The surface covered by this nanobody spans strands, loops and helices of the DNA mismatch repair protein MutT from Rhizobium. It combines hydrophobic side chains with charged ones, including several lysines.

Target sequence: MPTDAGSASPRAQEAAQREIAQAGAICFRKKAKQPLEVLLIGSRRNGRWGIPKGHIEPGETTRETATREAFEEAGIRGKVAKKIVGSFTYTKDSSVLTYRVEVHMLAVAEVLRDFPEKGIRRTQWVSIDVAAREVAQPGLRQILRDLS

Starting nanobody: EVQLVESGGGLVQPGGSLRLSCAASRFTLIGYELYWVRQAPGKGLEWVSEIEVIGNSTKYPDSVKGRFTISRDNAKNTLYLQMNSLRPEDTAVYYCAARELEFDDSPSDSKVTYRGQGTLVTVSS

The predicted pose of the binder on its target:
Amino acid sequence: MPTDAGSASPRAQEAAQREIAQAGAICFRKKAKQPLEVLLIGSRRNGRWGIPKGHIEPGETTRETATREAFEEAGIRGKVAKKIVGSFTYTKDSSVLTYRVEVHMLAVAEVLRDFPEKGIRRTQWVSIDVAAREVAQPGLRQILRDLS
Amino acid sequence: EVQLVESGGGLVQPGGSLRLSCAASRFTLIGYELYWVRQAPGKGLEWVSEIEVIGNSTKYPDSVKGRFTISRDNAKNTLYLQMNSLRPEDTAVYYCAARELEFDDSPSDSKVTYRGQGTLVTVSS
């Protein structure tokens, strides 16, 4: 059977693939007489440590997504910086797709007890050094190391 | 209420080195882009270096590039400037400065939110 004239090479087809766009937040706080802390949350599937993140909804900026996901996944409200501090990629065990997460800093103002995913994910507040050792994604580890 | 306090200035011979420090109180530097600026006697302020929240993103004017290195330690809430191969024209009061990350949607062209009192560096034989 004939194919398209000049059938696209495997390399051209791979270049047409797109990463799934996501955004997330490094939520930080500084309490008096306490070390600087960042928030880690466990993934829903296997509890691996990461940051609040999710898909960018139509019409959202990465900053708006980071704001929404910090609230939905962890009950966090605060000021989210306009600039990203970095990005990282990851794959899920169940998918061949690559996800790219644009990362914003979030200065925590409130930790709310009622929020959409309450009780679904474990959470911890840790120093940046501990966070950099414990998060699952290598690119996120590097961002956290560069923040230390 | 917020304070930035510079230290490490002094008298040094041409070709020498100094390391300046800037400690912050009552706010956490991690939420800020940080700068060093200087003012030579009788002159205006001159930008010397800039570091973004991620410590690998640094900028310098040609007058100091290759001789000065800005760095930050967010865990210690401190900014640094390593100055090598100092020249008499580097004589100035050096100030650290911090600009809050933009958290609202309004356009902003604010250059410096906070600045310390400065530390004197004198490069002379």

All structures and binding outcomes here are computed predictions, with no experimental measurement behind them. Numbering runs sequentially along each chain, without an antibody scheme.

Initially, the binder's CDR1 loop rests Ile30 against target Phe28, Leu36, Met105 and Leu147. CDR2 meets target Lys83, Val85, Asp146 and Leu147, while CDR3 follows target Lys79 to Lys82 and reaches target Arg63. Each step mutates the template, meaning the best design so far.

Is the p.Glu102Asp/p.Phe103Trp variant going to bind the target worse?

Prediction: No, better, and both mutations enter the template. Binder Trp103 keeps phenylalanine's packing against target Lys79, Val80, Ala81 and Ala107, and its larger ring also reaches target Phe28. The shorter Asp102 loses a salt bridge to target Lys82 but retains their backbone hydrogen bond. Binder Asp104 takes over the salt bridge to target Arg63 from Asp105 and pairs with the backbone of target Val80. Fuller packing may explain the gain, though neither mutation is tested alone.

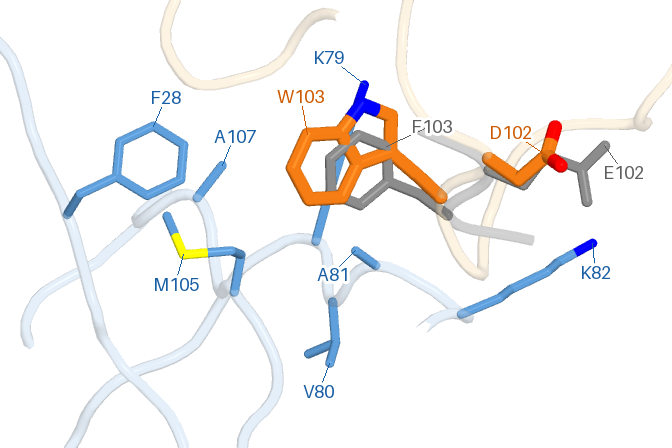
Mutations p.Glu102Asp/p.Phe103Trp beside target Phe28, Lys82 and Ala107, with old side chains gray, new ones orange and target residues blue. Dashes in these pictures mark polar contacts in a single prediction; the text goes by what most predictions agree on, which may be fewer bonds.

Were the binder to carry p.Asn56Arg/p.Asp105Gly, how would it fare relative to the template?

Prediction: Likely better, and both are kept. Binder Asn56 only grazes target Asp146, whereas the long, positive arginine lies against it and forms a salt bridge. Binder Gly105 gives up packing on target Lys79, and binder Ile30 loses target Leu147. The new charge pair plausibly outweighs these losses, although glycine's flexibility could also contribute.

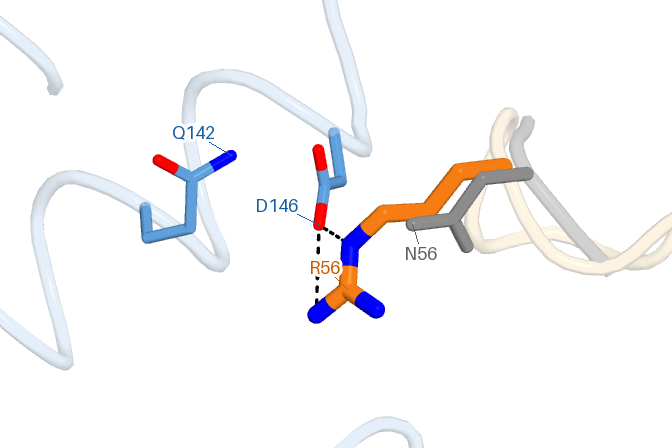
Mutation p.Asn56Arg beside target Gln142 and Asp146.

True or false: compared with the template, p.Thr28Pro/p.Asp104Pro changes binding very little?

Prediction: False; modelled binding deteriorates sharply, and the template stays. Binder Pro28 gains packing against target Phe28 and Lys30, but backbone hydrogen bonds disappear between binder residue 104 and target Val80, and between binder Gly55 and target Asp146. Proline has no amide hydrogen to donate and restricts loop shape, making Pro104 a reasonable suspect.

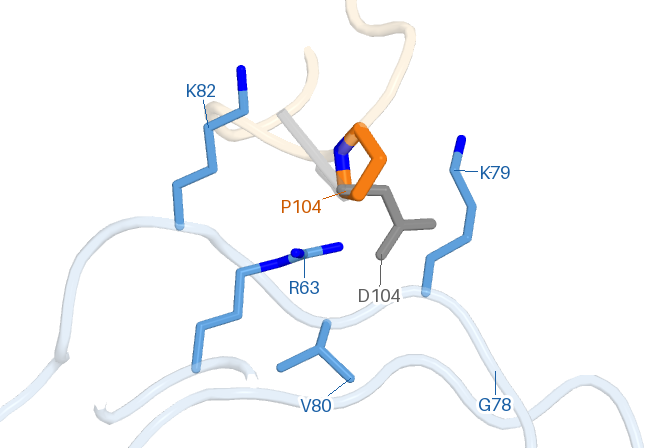
Mutation p.Asp104Pro with target Arg63, Val80 and Lys82.

If the binder carried p.Ile54Asn/p.Gly55Glu/p.Arg56His/p.Asp102Trp, would its binding get stronger?

Prediction: No, it is expected to weaken greatly, and the set is dropped. In the template, binder residues 54 to 56 all touch target Asp146, and Asp102 holds target Lys82. The variant cannot be placed reliably, so contacts cannot tell us which mutation does the damage.

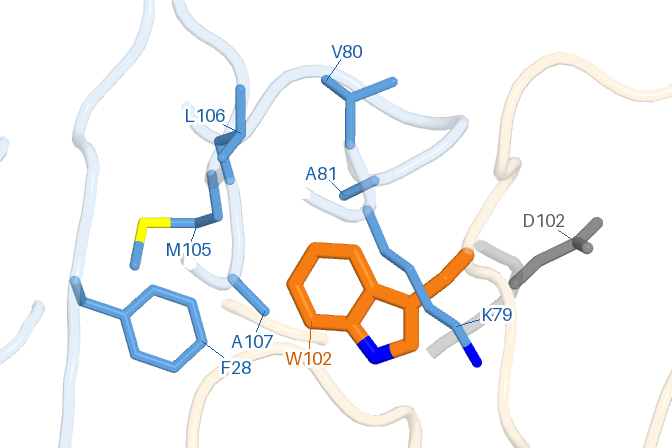
Mutation p.Asp102Trp with target Phe28, Ala81 and Met105.

Is the p.Trp103Val variant going to bind the target worse?

Prediction: Yes, far worse, so tryptophan stays. No dependable bound arrangement emerges. Valine is hydrophobic but small, and probably cannot span the patch that the indole ring covers between target Phe28, Lys79 and Ala107.

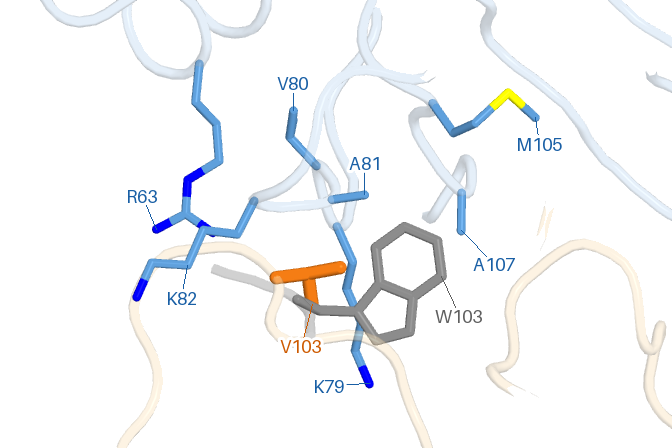
Mutation p.Trp103Val near target Lys79, Ala81 and Ala107.

Were the binder to carry p.Thr28Glu/p.Tyr32Phe/p.Ile54Asn/p.Trp103Phe, how would it compare with the template?

Prediction: Likely far worse, and nothing is kept. The variant's position on the target is uncertain. In the template, binder Thr28 and Tyr32 make little or no contact, while Ile54 and Trp103 both cover hydrophobic surface. Losing tryptophan may contribute, but phenylalanine serves in the starting design, so the cause remains unresolved.

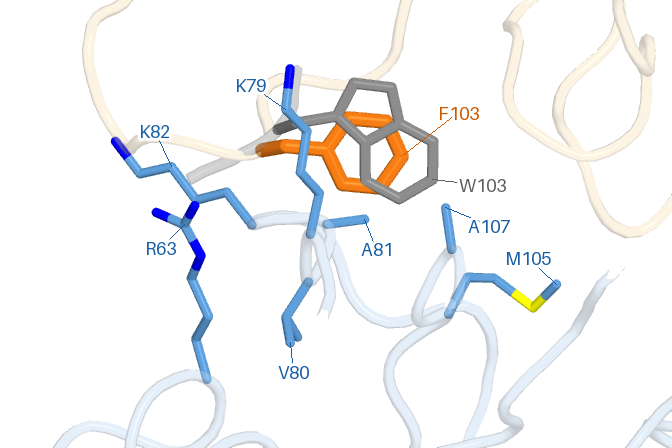
Mutation p.Trp103Phe near target Val80, Ala81 and Ala107.

True or false: p.Leu101Ile changes the template's binding very little?

Prediction: False; computed binding improves, and isoleucine is carried forward. Binder Ile101 touches target Ala81 more lightly than leucine does, and binder Glu52 loses its salt bridge to target Lys83. These contacts do not explain the gain.

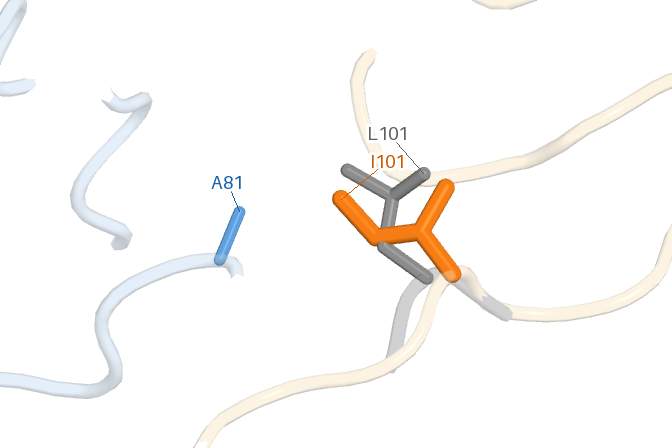
Mutation p.Leu101Ile beside target Ala81.

If the binder carried p.Arg56Val/p.Trp103Asp, would it bind more strongly?

Prediction: No, modelled binding becomes much weaker, and both are discarded. No trustworthy complex results. Valine cannot replace arginine's salt bridge to target Asp146, and aspartate offers a small, charged group to the largely hydrophobic patch under binder Trp103. Either could be costly.

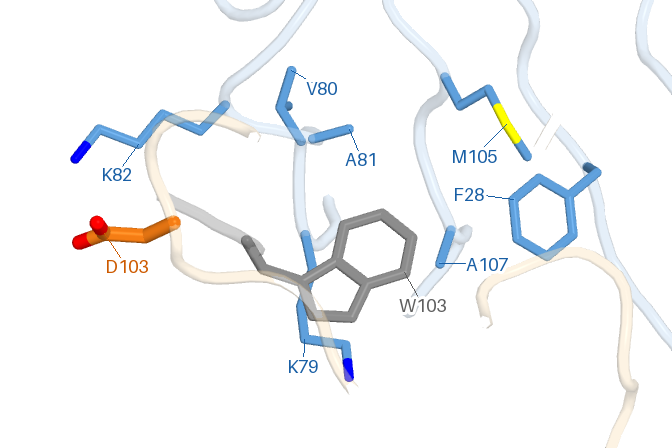
Mutation p.Trp103Asp, overlaid on the template's pose, with target Phe28, Ala81 and Ala107.

Is the p.Val53Thr/p.Asp102Asn variant going to bind the target worse?

Prediction: Yes, far worse, leaving the template unchanged. Both swaps roughly preserve size, yet the binder finds no convincing placement. Threonine brings a hydroxyl where binder Val53 meets the nonpolar target Met105, and asparagine removes a negative charge beside target Lys82. Polarity and charge may therefore matter, but their effects are not separated.

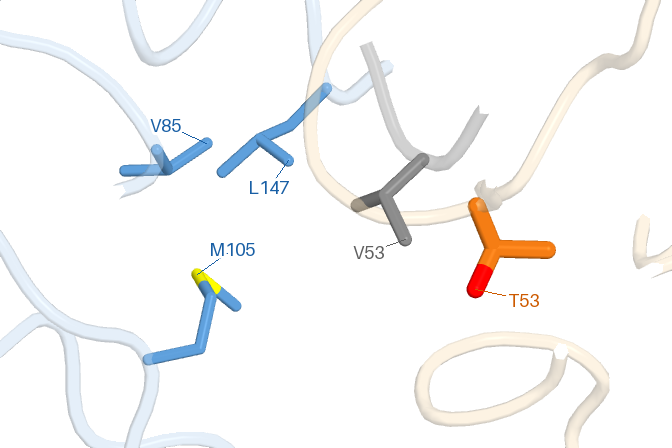
Mutation p.Val53Thr with target Val85, Met105 and Leu147.

Were the binder to carry p.Ile101Leu/p.Asp102Ser, how would it fare?

Prediction: Likely worse than the template, which stands. Leucine's packing on target Ala81 returns, as does binder Glu52's salt bridge to target Lys83. Binder Ser102 keeps the backbone bond to target Lys82 but loses the packing, and binder Val53 leaves target Met105. Since leucine already ranks below isoleucine here, serine need not be responsible.

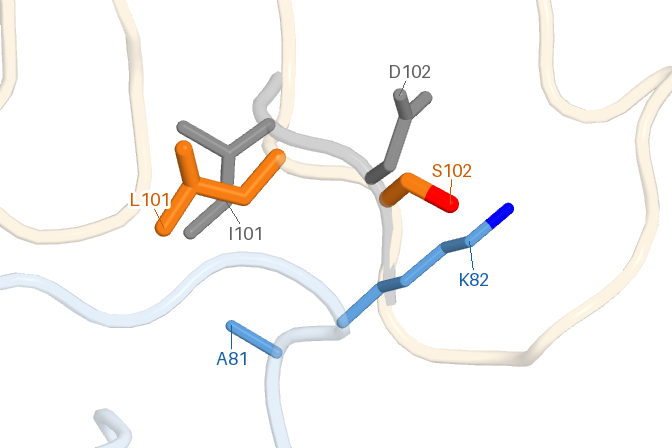
Mutations p.Ile101Leu/p.Asp102Ser beside target Ala81 and Lys82.

True or false: compared with the template, p.Asp104Tyr changes binding very little?

Prediction: True, computed binding is about the same, and aspartate stays. Tyrosine forfeits the salt bridge to target Arg63 but still lies against that residue and keeps the backbone bond to target Val80. This suggests that negative charge is optional at binder position 104.

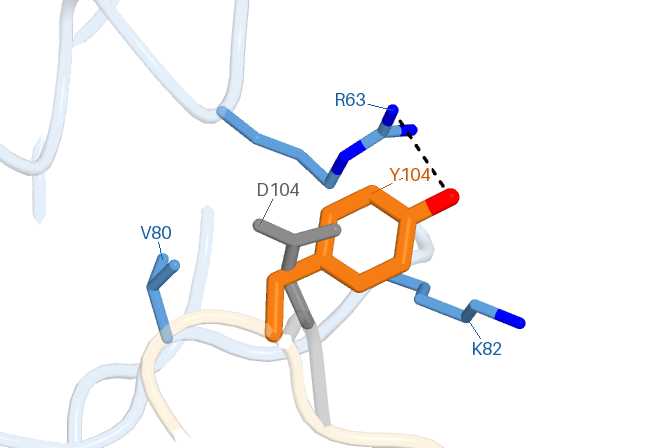
Mutation p.Asp104Tyr with target Arg63, Val80 and Lys82.

If the binder carried p.Thr28Leu/p.Ile54Asn, would its binding get stronger?

Prediction: Yes, it is expected to strengthen, and both join the template. Binder Leu28 rests on target Lys30, as threonine does. Binder Asn54 retains target Val85 but loses target Asp146 and Leu147, and binder Gly55 loses its backbone bond. The contacts offer no clear reason for the improvement. Asn54 also appears in two much poorer variants, a reminder that a group's outcome cannot be assigned to each member.

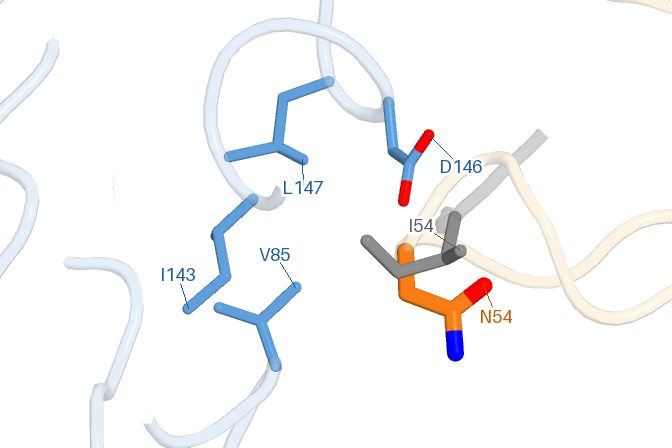
Mutation p.Ile54Asn near target Val85, Asp146 and Leu147.

Is the p.Leu29Ile/p.Gly31Ala/p.Asp104Glu/p.Ser108Pro variant going to bind the target worse?

Prediction: No, better, and all four are kept. Binder Glu104, one methylene longer than aspartate, preserves the salt bridge to target Arg63 and the backbone bond to target Val80 while adding packing on that valine. Binder Ala31 brushes target Phe28, and Ile101 settles against target Ala81. Binder positions 29 and 108 make no lasting contact before or after. Closer packing may help, but no mutation can take sole credit.

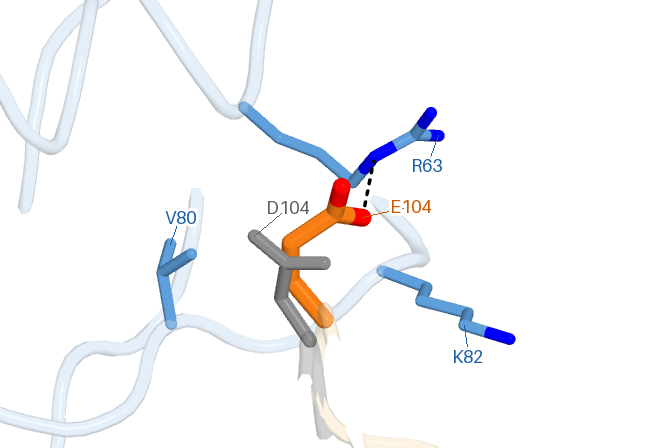
Mutation p.Asp104Glu with target Arg63, Val80 and Lys82.

Were the binder to carry p.Ile101Glu, how would it fare relative to the template?

Prediction: Likely far worse, so isoleucine remains. Glutamate loses the packing on target Ala81 and only skims target Lys83. Binder Glu104 also loses its salt bridge and its packing on target Val80. New contacts, from binder Glu33 to target Lys83 and binder Trp103 to target Met105, apparently cannot compensate. A charge at this nonpolar contact may unsettle CDR3.

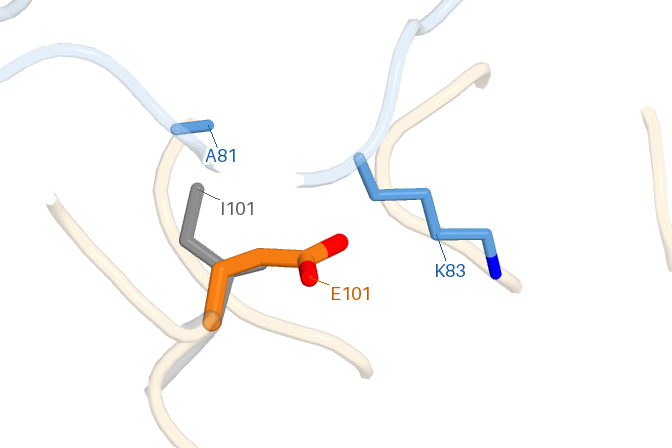
Mutation p.Ile101Glu beside target Ala81 and Lys83.

True or false: p.Ser57Asn/p.Arg99Lys/p.Ser106Val/p.Asp109Pro changes the template's binding very little?

Prediction: False; modelled binding deteriorates, and none is kept. Of these binder positions, only 106 reaches the target, trading a faint contact with target Lys79 for one with target Lys82. Binder Leu28 gains target Phe28, but binder Glu52 and Asn54 lose their respective contacts with target Lys83 and Val85. The harm may be indirect, through altered loop shape.

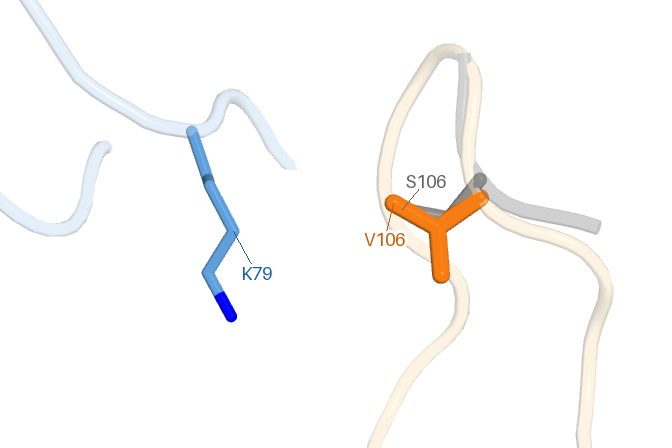
Mutation p.Ser106Val near target Lys79.

The best design overall comes from step 13 and is predicted to bind far better than the start, with a confidently modelled interface.

Final nanobody: EVQLVESGGGLVQPGGSLRLSCAASRFLIIAYELYWVRQAPGKGLEWVSEIEVNGRSTKYPDSVKGRFTISRDNAKNTLYLQMNSLRPEDTAVYYCAAREIDWEGSPPDSKVTYRGQGTLVTVSS

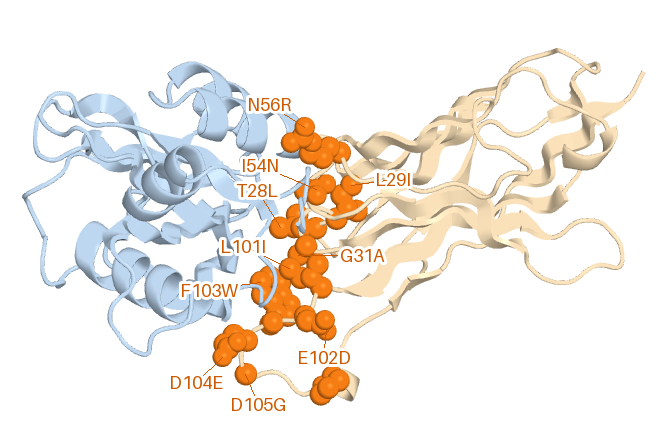
The whole final complex, with the target pale blue, the binder pale orange and side chains that differ from the start as orange spheres.

The predictions favor a binder whose CDR3 fits closely along target Lys79 to Lys82. The clearest preferences are a large aromatic, tryptophan, at binder position 103 and hydrophobic isoleucine at 101. Binder positions 102 and 104 supply backbone hydrogen bonds to target Lys82 and Val80. Aspartate and glutamate, respectively, suit them, although charge at 104 appears dispensable.

With less direct evidence, the favored designs also set binder Ile30 against target Phe28, Leu36 and Met105, and pair positive binder Arg56 with target Asp146. Binder position 54 can accept polar asparagine. The predictions argue against a small residue at 103 or glutamate at 101 and, from combined mutations only, against proline at 104 or replacing Asp102.